# Recognition of an ArpU Family Regulator by a Minibinder

The target is an ArpU family phage transcriptional regulator from Bacillota.

Target sequence: MRLFEIDEYTLPPFDHVNWQKTKELVGVFLSAFKVNRERVGMSVYPNLTQDCTLVVSIDPIKEKWKEGILLSNYEENYMKTEQCFIHAFTAIMHPYRPEVTERRRRVFFYRYLYGLPVPLVSERINYQKNIIVDDSKMAMMQFALALDLLVLE

Starting minibinder: MKEFIEQLIEAADELIKRFSKKHLSSRETRRIRRYFRRKIEQSKSEEEAEEVMVDAFNYLMNIIFSQ

In silico complex, binder last:
């Protein structure tokens, strides 16, 4: 049995996705994620490893929460959008090709967190533009689905 | 400014509709939609409207993650 068929059954076809509205809703989440990080003094962009996993660093707000110290409203919002982002970013994956997982996550990171256009991402990671476009669509669909933000036609 | 406000209102409506399926009654959904729509419409700048939208998203996410 081919694993591609399993993937096709678990994800909607590209032509059933309302890309404009999906990108709008994910954009709202990413704006909230960045604002929530900035409000607590964190870097707007999370750090990635070479394998495109999120760097788990010492997080003073997470340490406050573990110790039972009361969090401010800003700190609570930060923790929640962090949890959502980690969950959704981790959902960007290929089930058995880790190099595709890495590429999709890097494309998502450059395209939608840094806001780089396809030609610049193509040049930066040395893949053809059509691959960047396909990765962008697949990563956006996986990320949006994980947050229940995927809008269908 | 008008297009931006209209886009934010549409996004807010869509977010609230999605959360209402699992977490809110129909009446609660309409009340929250009306509240955030009004606050976005009353915003004096694009920056203020975006802050309302961030607040709306944080409010809805608190509902989801309290489950």
């Amino acid at each position: 049995m081919r694993l591609f068929e399993i993937d096709e059954y678990t994800l909607p076809p590209f032509d059933h996705v309302n890309w404009q509205k999906t990108k709008e809703l994910v954009g709202v989440f990413l704006s909230a994620f960045k604002v929530n990080r900035e409000r607590v003094g964190m870097s707007v962009y999370p750090n990635l490893t070479q394998d495109c996993t999120l760097v788990v660093s010492i997080d003073p707000i997470k340490e406050k929460w573990k110790e039972g110290i009361l969090l401010s409203n800003y700190e609570e919002n930060y923790m929640k959008t962090e949890q959502c982002f980690i969950h959704a970013f981790t959902a960007i994956m290929h089930p058995y090709r880790p190099e595709v997982t890495e590429r999709r996550r890097r494309v998502f990171f450059y395209r939608y967190l840094y806001g780089l256009p396809v030609p610049l991402v193509s040049e930066r990671i040395n893949y053809q533009k059509n691959i960047i476009v396909d990765d962008s669509k697949m990563a956006m669909m996986q990320f949006a689905l994980a947050l229940d933000l995927l809008v269908l036609e | 400014m008008k297009e931006f406000i209209e886009q934010l209102i549409e996004a807010a409506d869509e977010l609230i509709k999605r959360f209402s399926k699992k977490h809110l009654s129909s009446r609660e959904t309409r009340r929250i939609r009306r509240y955030f729509r009004r606050k976005i419409e009353q915003s004096k700048s694009e920056e203020e409207a975006e802050e309302v939208m961030v607040d709306a998203f944080n409010y809805l996410m608190n509902i989801i993650f309290s489950q």

All structures here are models, and every effect on binding is a computed estimate that no experiment has tested.

## The contact surfaces of helices 1 and 3

The first mutant has serine in place of the binder's Ile32 and leucine in place of Phe65. Ile32, in helix 2, has no lasting contact with the target, while Phe65, in helix 3, rests against the target's Cys84. The pair is predicted to hurt binding, and the starting design remains the template, the best design so far. No reliable bound arrangement emerges. Leucine may cover less surface than the ring, or serine may weaken the binder's fold.

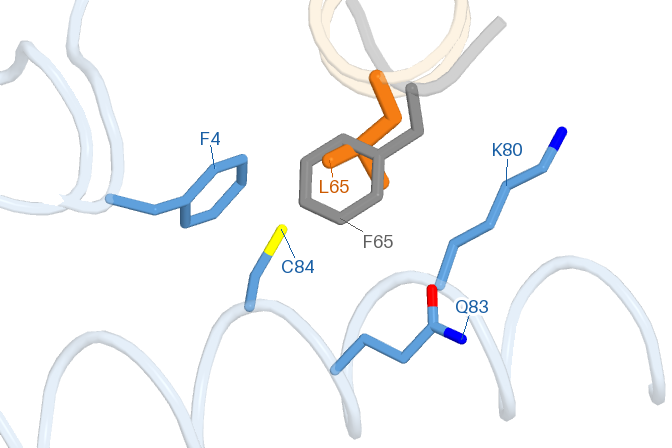
Leucine (orange) in place of Phe65 (gray), with the target's Phe4, Lys80, Gln83 and Cys84 (blue). Only one of the repeated predictions is pictured each time, with dashes for its possible hydrogen bonds; the discussion ignores those that don't recur across predictions.

Next come leucine in place of Gln7 and isoleucine in place of Arg18, both in helix 1. Gln7 only grazes the target's Glu24. Arg18 forms a salt bridge with the target's Asp148, hydrogen-bonds to the backbone of Asp148 and Leu150, and lies against Leu149. The modeled interface binds about as well as before, and the template stays. Leu7 still grazes Glu24, and Ile18 brushes the target's Leu25, Asp148 and Val151. The arginine's polar bonds may be worth little, perhaps because water competes for them.

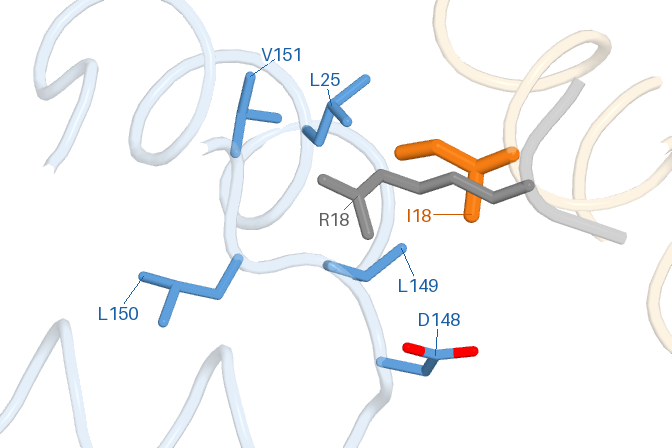
Isoleucine in place of Arg18, with the target's Leu25, Asp148, Leu149, Leu150 and Val151.

A single replacement puts isoleucine in place of Val54, which sits in helix 3 against the target's Ala32 and Val35. Predicted binding strength is lower than for the template, which is kept. The model cannot place this mutant with confidence. Isoleucine adds only one carbon, so the fit against the target helix is probably already close.

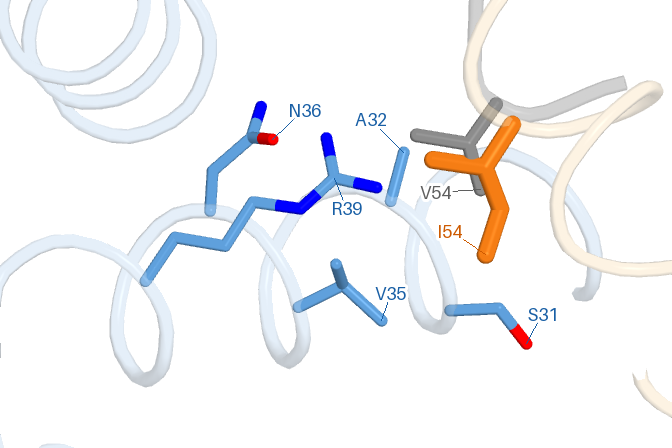
Isoleucine in place of Val54, with the target's Ser31, Ala32, Val35, Asn36 and Arg39.

Aspartate in place of Glu14, which lies against the target's Leu25, is paired with isoleucine in place of Phe65, the partner of the target's Cys84. In the model this looks like a worse binder, and it is set aside. Its docking is uncertain. Both side chains become smaller and may lose nonpolar contact, and aspartate also suits a helix less well than glutamate.

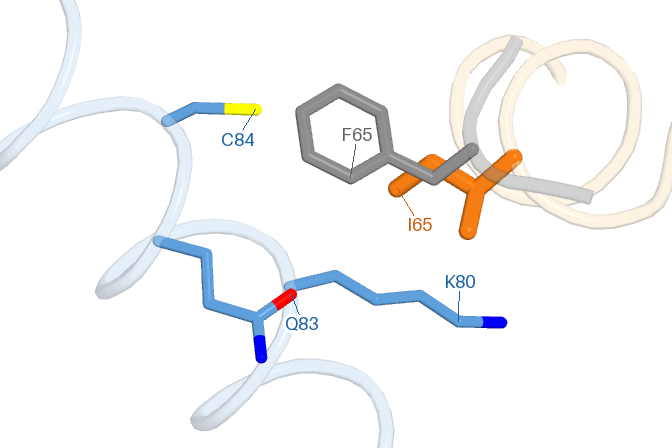
Isoleucine in place of Phe65, with the target's Lys80, Gln83 and Cys84.

Another mutant has leucine in place of Glu14 and tyrosine in place of His23. The glutamate meets the target's Leu25, and the histidine makes no steady contact. With these replacements, predicted binding is better, and the mutant becomes the template. Leu14 touches the target's Lys21 as well as Leu25, and the binder's Ala11 now meets the target's Glu24, while Tyr23 stays clear. Leucine plausibly suits Leu25 and removes a negative charge near Glu24, although the two replacements cannot be credited separately.

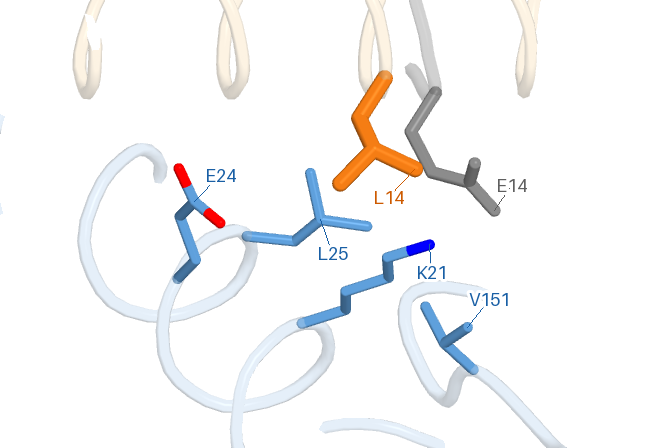
Leucine in place of Glu14, with the target's Lys21, Glu24, Leu25 and Val151.

## Around the middle of helix 3

Isoleucine in place of Val54 returns, now with aspartate in place of Asn62. In this template Val54 contacts the target's Ser31, Ala32 and Val35, and Asn62 hydrogen-bonds to the target's Lys80. The prediction is a far worse binder, so neither is kept. No dependable complex appears. Ile54 is already unfavorable alone, and any attraction between Asp62 and the lysine evidently fails to compensate.

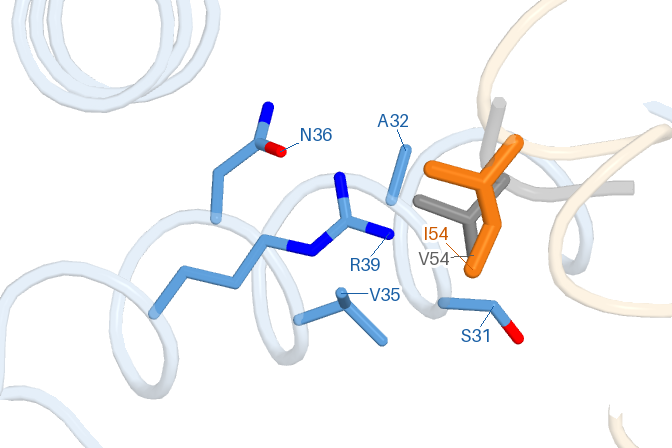
Isoleucine in place of Val54, beside the target's Ser31, Ala32 and Val35.

Leucine then goes in place of both Met53 and Asn58. Met53 touches the target's Val28, while Asn58 hydrogen-bonds to the target's Asn36 and rests against Asn77. The change is expected to hurt binding severely and is dropped. The binder's position is left unresolved. Leucine resembles asparagine in shape but its side chain cannot hydrogen-bond, which makes position 58 the likelier cause.

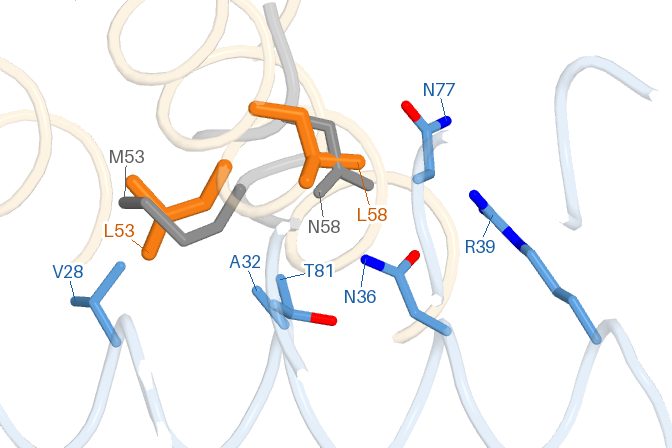
Leucines in place of Met53 and Asn58, with the target's Val28, Ala32, Asn36 and Asn77.

The following mutant has serine in place of Ala11, next to the target's Glu24, and tyrosine in place of Asp55, which forms a salt bridge with the target's Arg39. Its interface is computed to bind far worse, and the template stands. There is no trustworthy structure to inspect. Tyrosine gives up the charge pair and adds bulk, while serine is a poorer helix former than alanine, and either could matter.

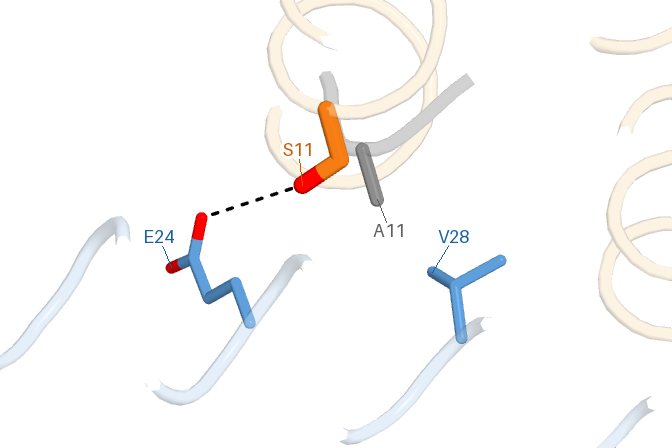
Serine in place of Ala11, with the target's Glu24 and Val28.

Leucine in place of Met53 is next combined with leucine in place of Met61. The former methionine contacts the target's Val28, and the latter only skims the target's Lys80. Predicted binding strength rises above the template's, and both leucines are carried forward. Leu53 keeps the Val28 contact, and Leu61 lightly touches the target's Thr81 and Cys84. These contacts hardly explain the gain, though leucine, being less flexible, may lose less freedom on binding.

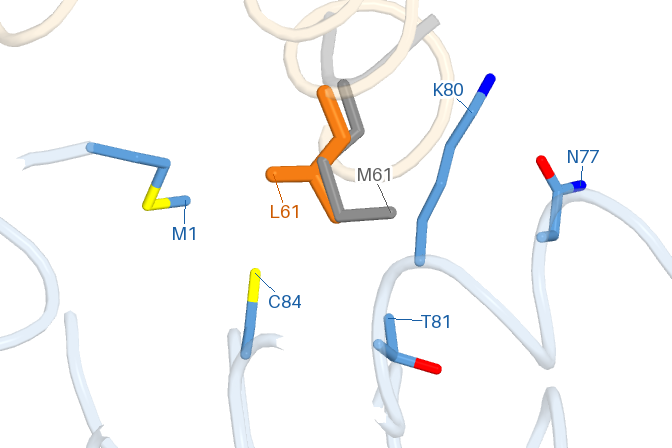
Leucine in place of Met61, with the target's Asn77, Lys80, Thr81 and Cys84.

Leucine in place of Asn58 now appears alone, at the residue that hydrogen-bonds to the target's Asn36 and touches Asn77. The mutant looks like a far worse binder in the model and is discarded. It finds no convincing placement. This isolates position 58, where leucine probably leaves the target's amide groups facing a surface that cannot bond with them.

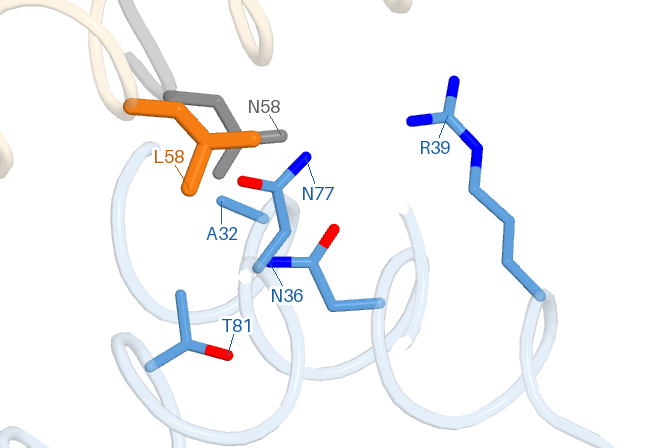
Leucine in place of Asn58, with the target's Ala32, Asn36, Arg39, Asn77 and Thr81.

One mutant combines leucine in place of Val54 with aspartate in place of Phe65. The valine fits against the target's Ser31, Ala32 and Val35, and the ring now spans the target's Lys80, Gln83 and Cys84. Under this pair, computed binding is far worse, leaving the template unchanged. The complex is poorly defined. Leucine may crowd position 54, as isoleucine seems to, while aspartate swaps a broad nonpolar face for a small charged group.

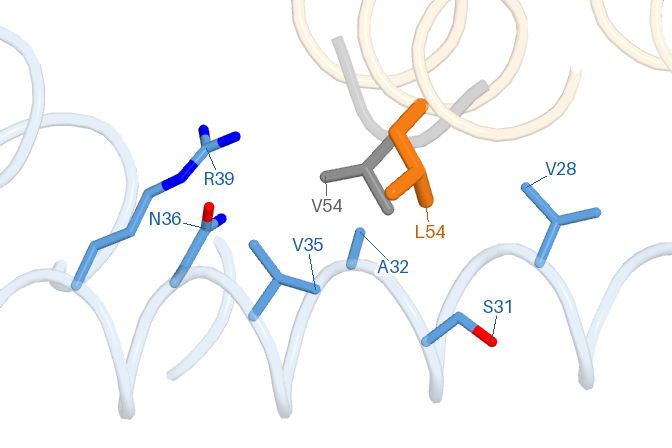
Leucine in place of Val54, with the target's Val28, Ser31, Ala32 and Val35.

Leucine in place of Asn58 is also paired with glutamine in place of Asn62. These asparagines hydrogen-bond to the target's Asn36 and Lys80, respectively. The expected result is a far worse binder, which is not retained. Again the model settles on no clear arrangement. Leu58 alone could account for this, so little is learned about glutamine.

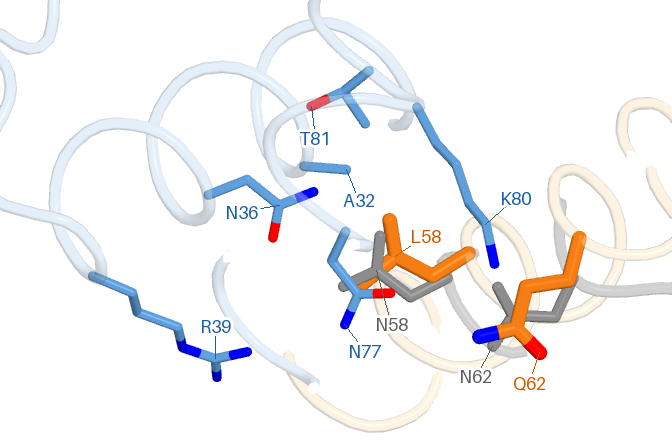
Leucine in place of Asn58 and glutamine in place of Asn62, with the target's Asn36, Asn77 and Lys80.

## The Leu25 patch and the Lys80 edge

Isoleucine in place of Leu14 comes with leucine in place of Tyr23. Leu14 contacts the target's Lys21 and Leu25, whereas Tyr23 has no regular partner on the target. The pair is predicted to hurt binding, and the template holds. Ile14 retains Leu25 but loses Lys21, and Leu23 makes no steady contact either. Branching nearer the backbone may shorten the reach of position 14, though losing the tyrosine could also contribute.

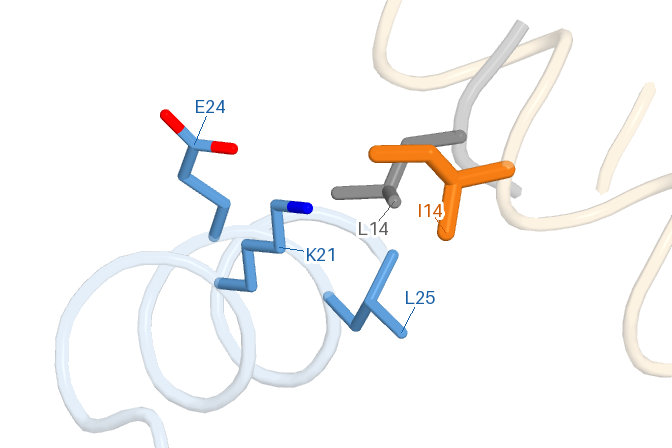
Isoleucine in place of Leu14, with the target's Lys21, Glu24 and Leu25.

Phenylalanine in place of Asn62 alters only the residue that hydrogen-bonds to the target's Lys80. The interface is predicted to bind far worse, and the asparagine stays. No firm binding geometry is found. A wholly nonpolar ring may be a poor neighbor for the lysine's charged tip.

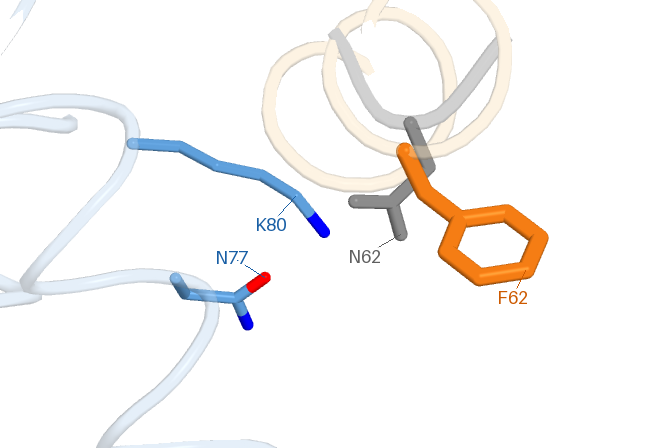
Phenylalanine in place of Asn62, with the target's Asn77 and Lys80.

Threonine in place of Arg18 changes the residue that pairs with the target's Asp148, lies against Leu149 and bonds to the backbone of that loop. Computed binding strength is far higher than for the template, and this mutant takes over. Thr18 rests against the target's Leu25. Elsewhere, the binder's Tyr23 gains a hydrogen bond to Asp148, its Phe57 gains Leu149 while losing the target's Ala32, and its Leu61 settles against the target's Cys84. The short side chain may let the loop meet other binder residues. Isoleucine brought no predicted gain here, but in an earlier template that lacked Tyr23, and alongside another replacement.

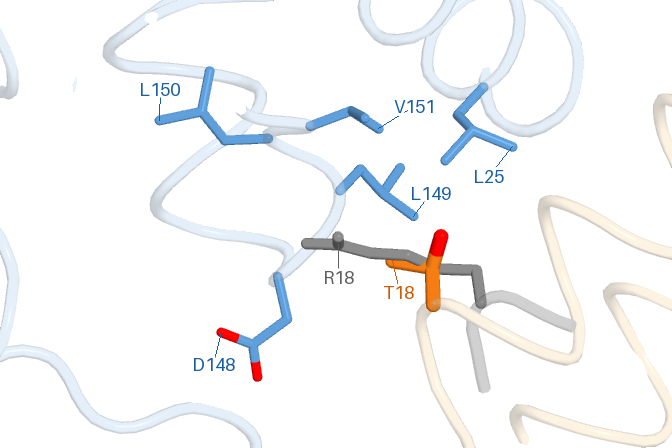
Threonine in place of Arg18, with the target's Leu25, Asp148, Leu149, Leu150 and Val151.

Isoleucine in place of Ala11, which touches the target's Glu24, is joined by tyrosine in place of Asn62, the hydrogen-bond partner of the target's Lys80. This looks like a better binder in the model and becomes the template. Ile11 keeps the Glu24 contact and Tyr62 only brushes Lys80. The binder's Leu61 now lies against that lysine, while its Asp55 loses the salt bridge to the target's Arg39. Neither lost bond therefore seems essential. Isoleucine may cover more surface, and a hydroxyl may make tyrosine more tolerable than phenylalanine, but their shares are unknown.

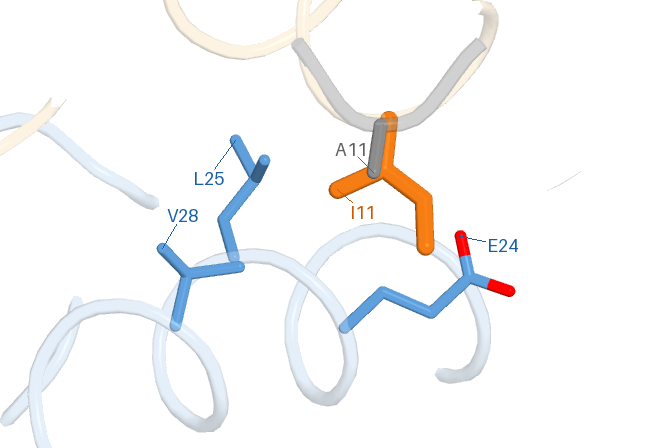
Isoleucine in place of Ala11, with the target's Glu24, Leu25 and Val28.

Tyrosine in place of Leu14 is combined with histidine in place of Lys22. Leu14 lies against the target's Lys21 and Leu25, and Lys22 now forms a salt bridge with the target's Asp148. With these replacements, predicted binding is far worse, and both are rejected. The bound position is uncertain. The ring may be too bulky at position 14, and a mostly neutral histidine would replace the lysine's charge poorly.

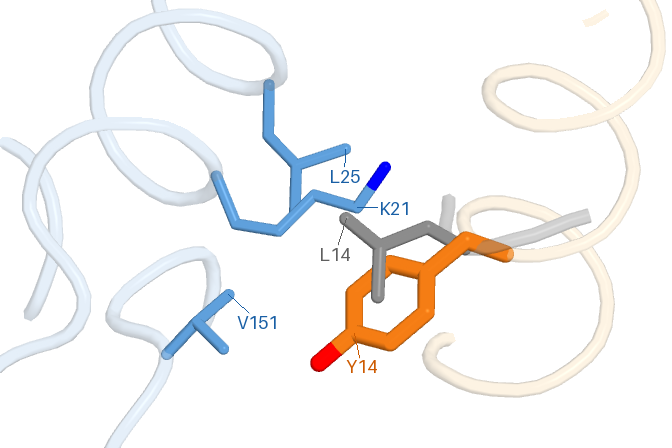
Tyrosine in place of Leu14, with the target's Lys21, Leu25 and Val151.

## The interface as a whole

The best design carries Ile11, Leu14, Thr18, Tyr23, Leu53, Leu61 and Tyr62. It is predicted to bind far better than the starting design, through a confidently modeled interface.

Final minibinder: MKEFIEQLIEIADLLIKTFSKKYLSSRETRRIRRYFRRKIEQSKSEEEAEEVLVDAFNYLLYIIFSQ

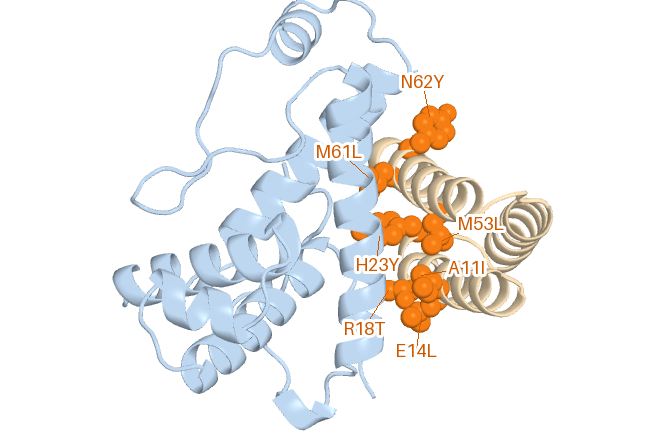
The final complex, with the target in pale blue, the binder in pale orange and the side chains that differ from the start as orange spheres.

On helix 1, the predictions favor nonpolar cover for the target's Leu25 and its neighbors, supplied by the binder's Ile11, Leu14 and Leu15, with a small threonine instead of arginine at position 18. The target's loop around Asp148 is met by the binder's Phe19, a salt bridge from Lys22 and a hydrogen bond from Tyr23.

On helix 3, they favor Leu53 and Phe57 against the target's Val28, a compact Val54 against Ala32 and Val35, and a polar Asn58 facing Asn36. The binder's Leu61, Ile64 and Phe65 together cover the target's Leu3, Phe4, Lys80 and Cys84, and its Glu51 pairs with the target's Arg39.

The clearest binder replacements to avoid, each predicted to be harmful alone, are isoleucine at 54, leucine at 58 and phenylalanine at 62. Smaller residues at 65, and aspartate, isoleucine or tyrosine at 14, also appear disfavored, though that evidence comes only from double mutants.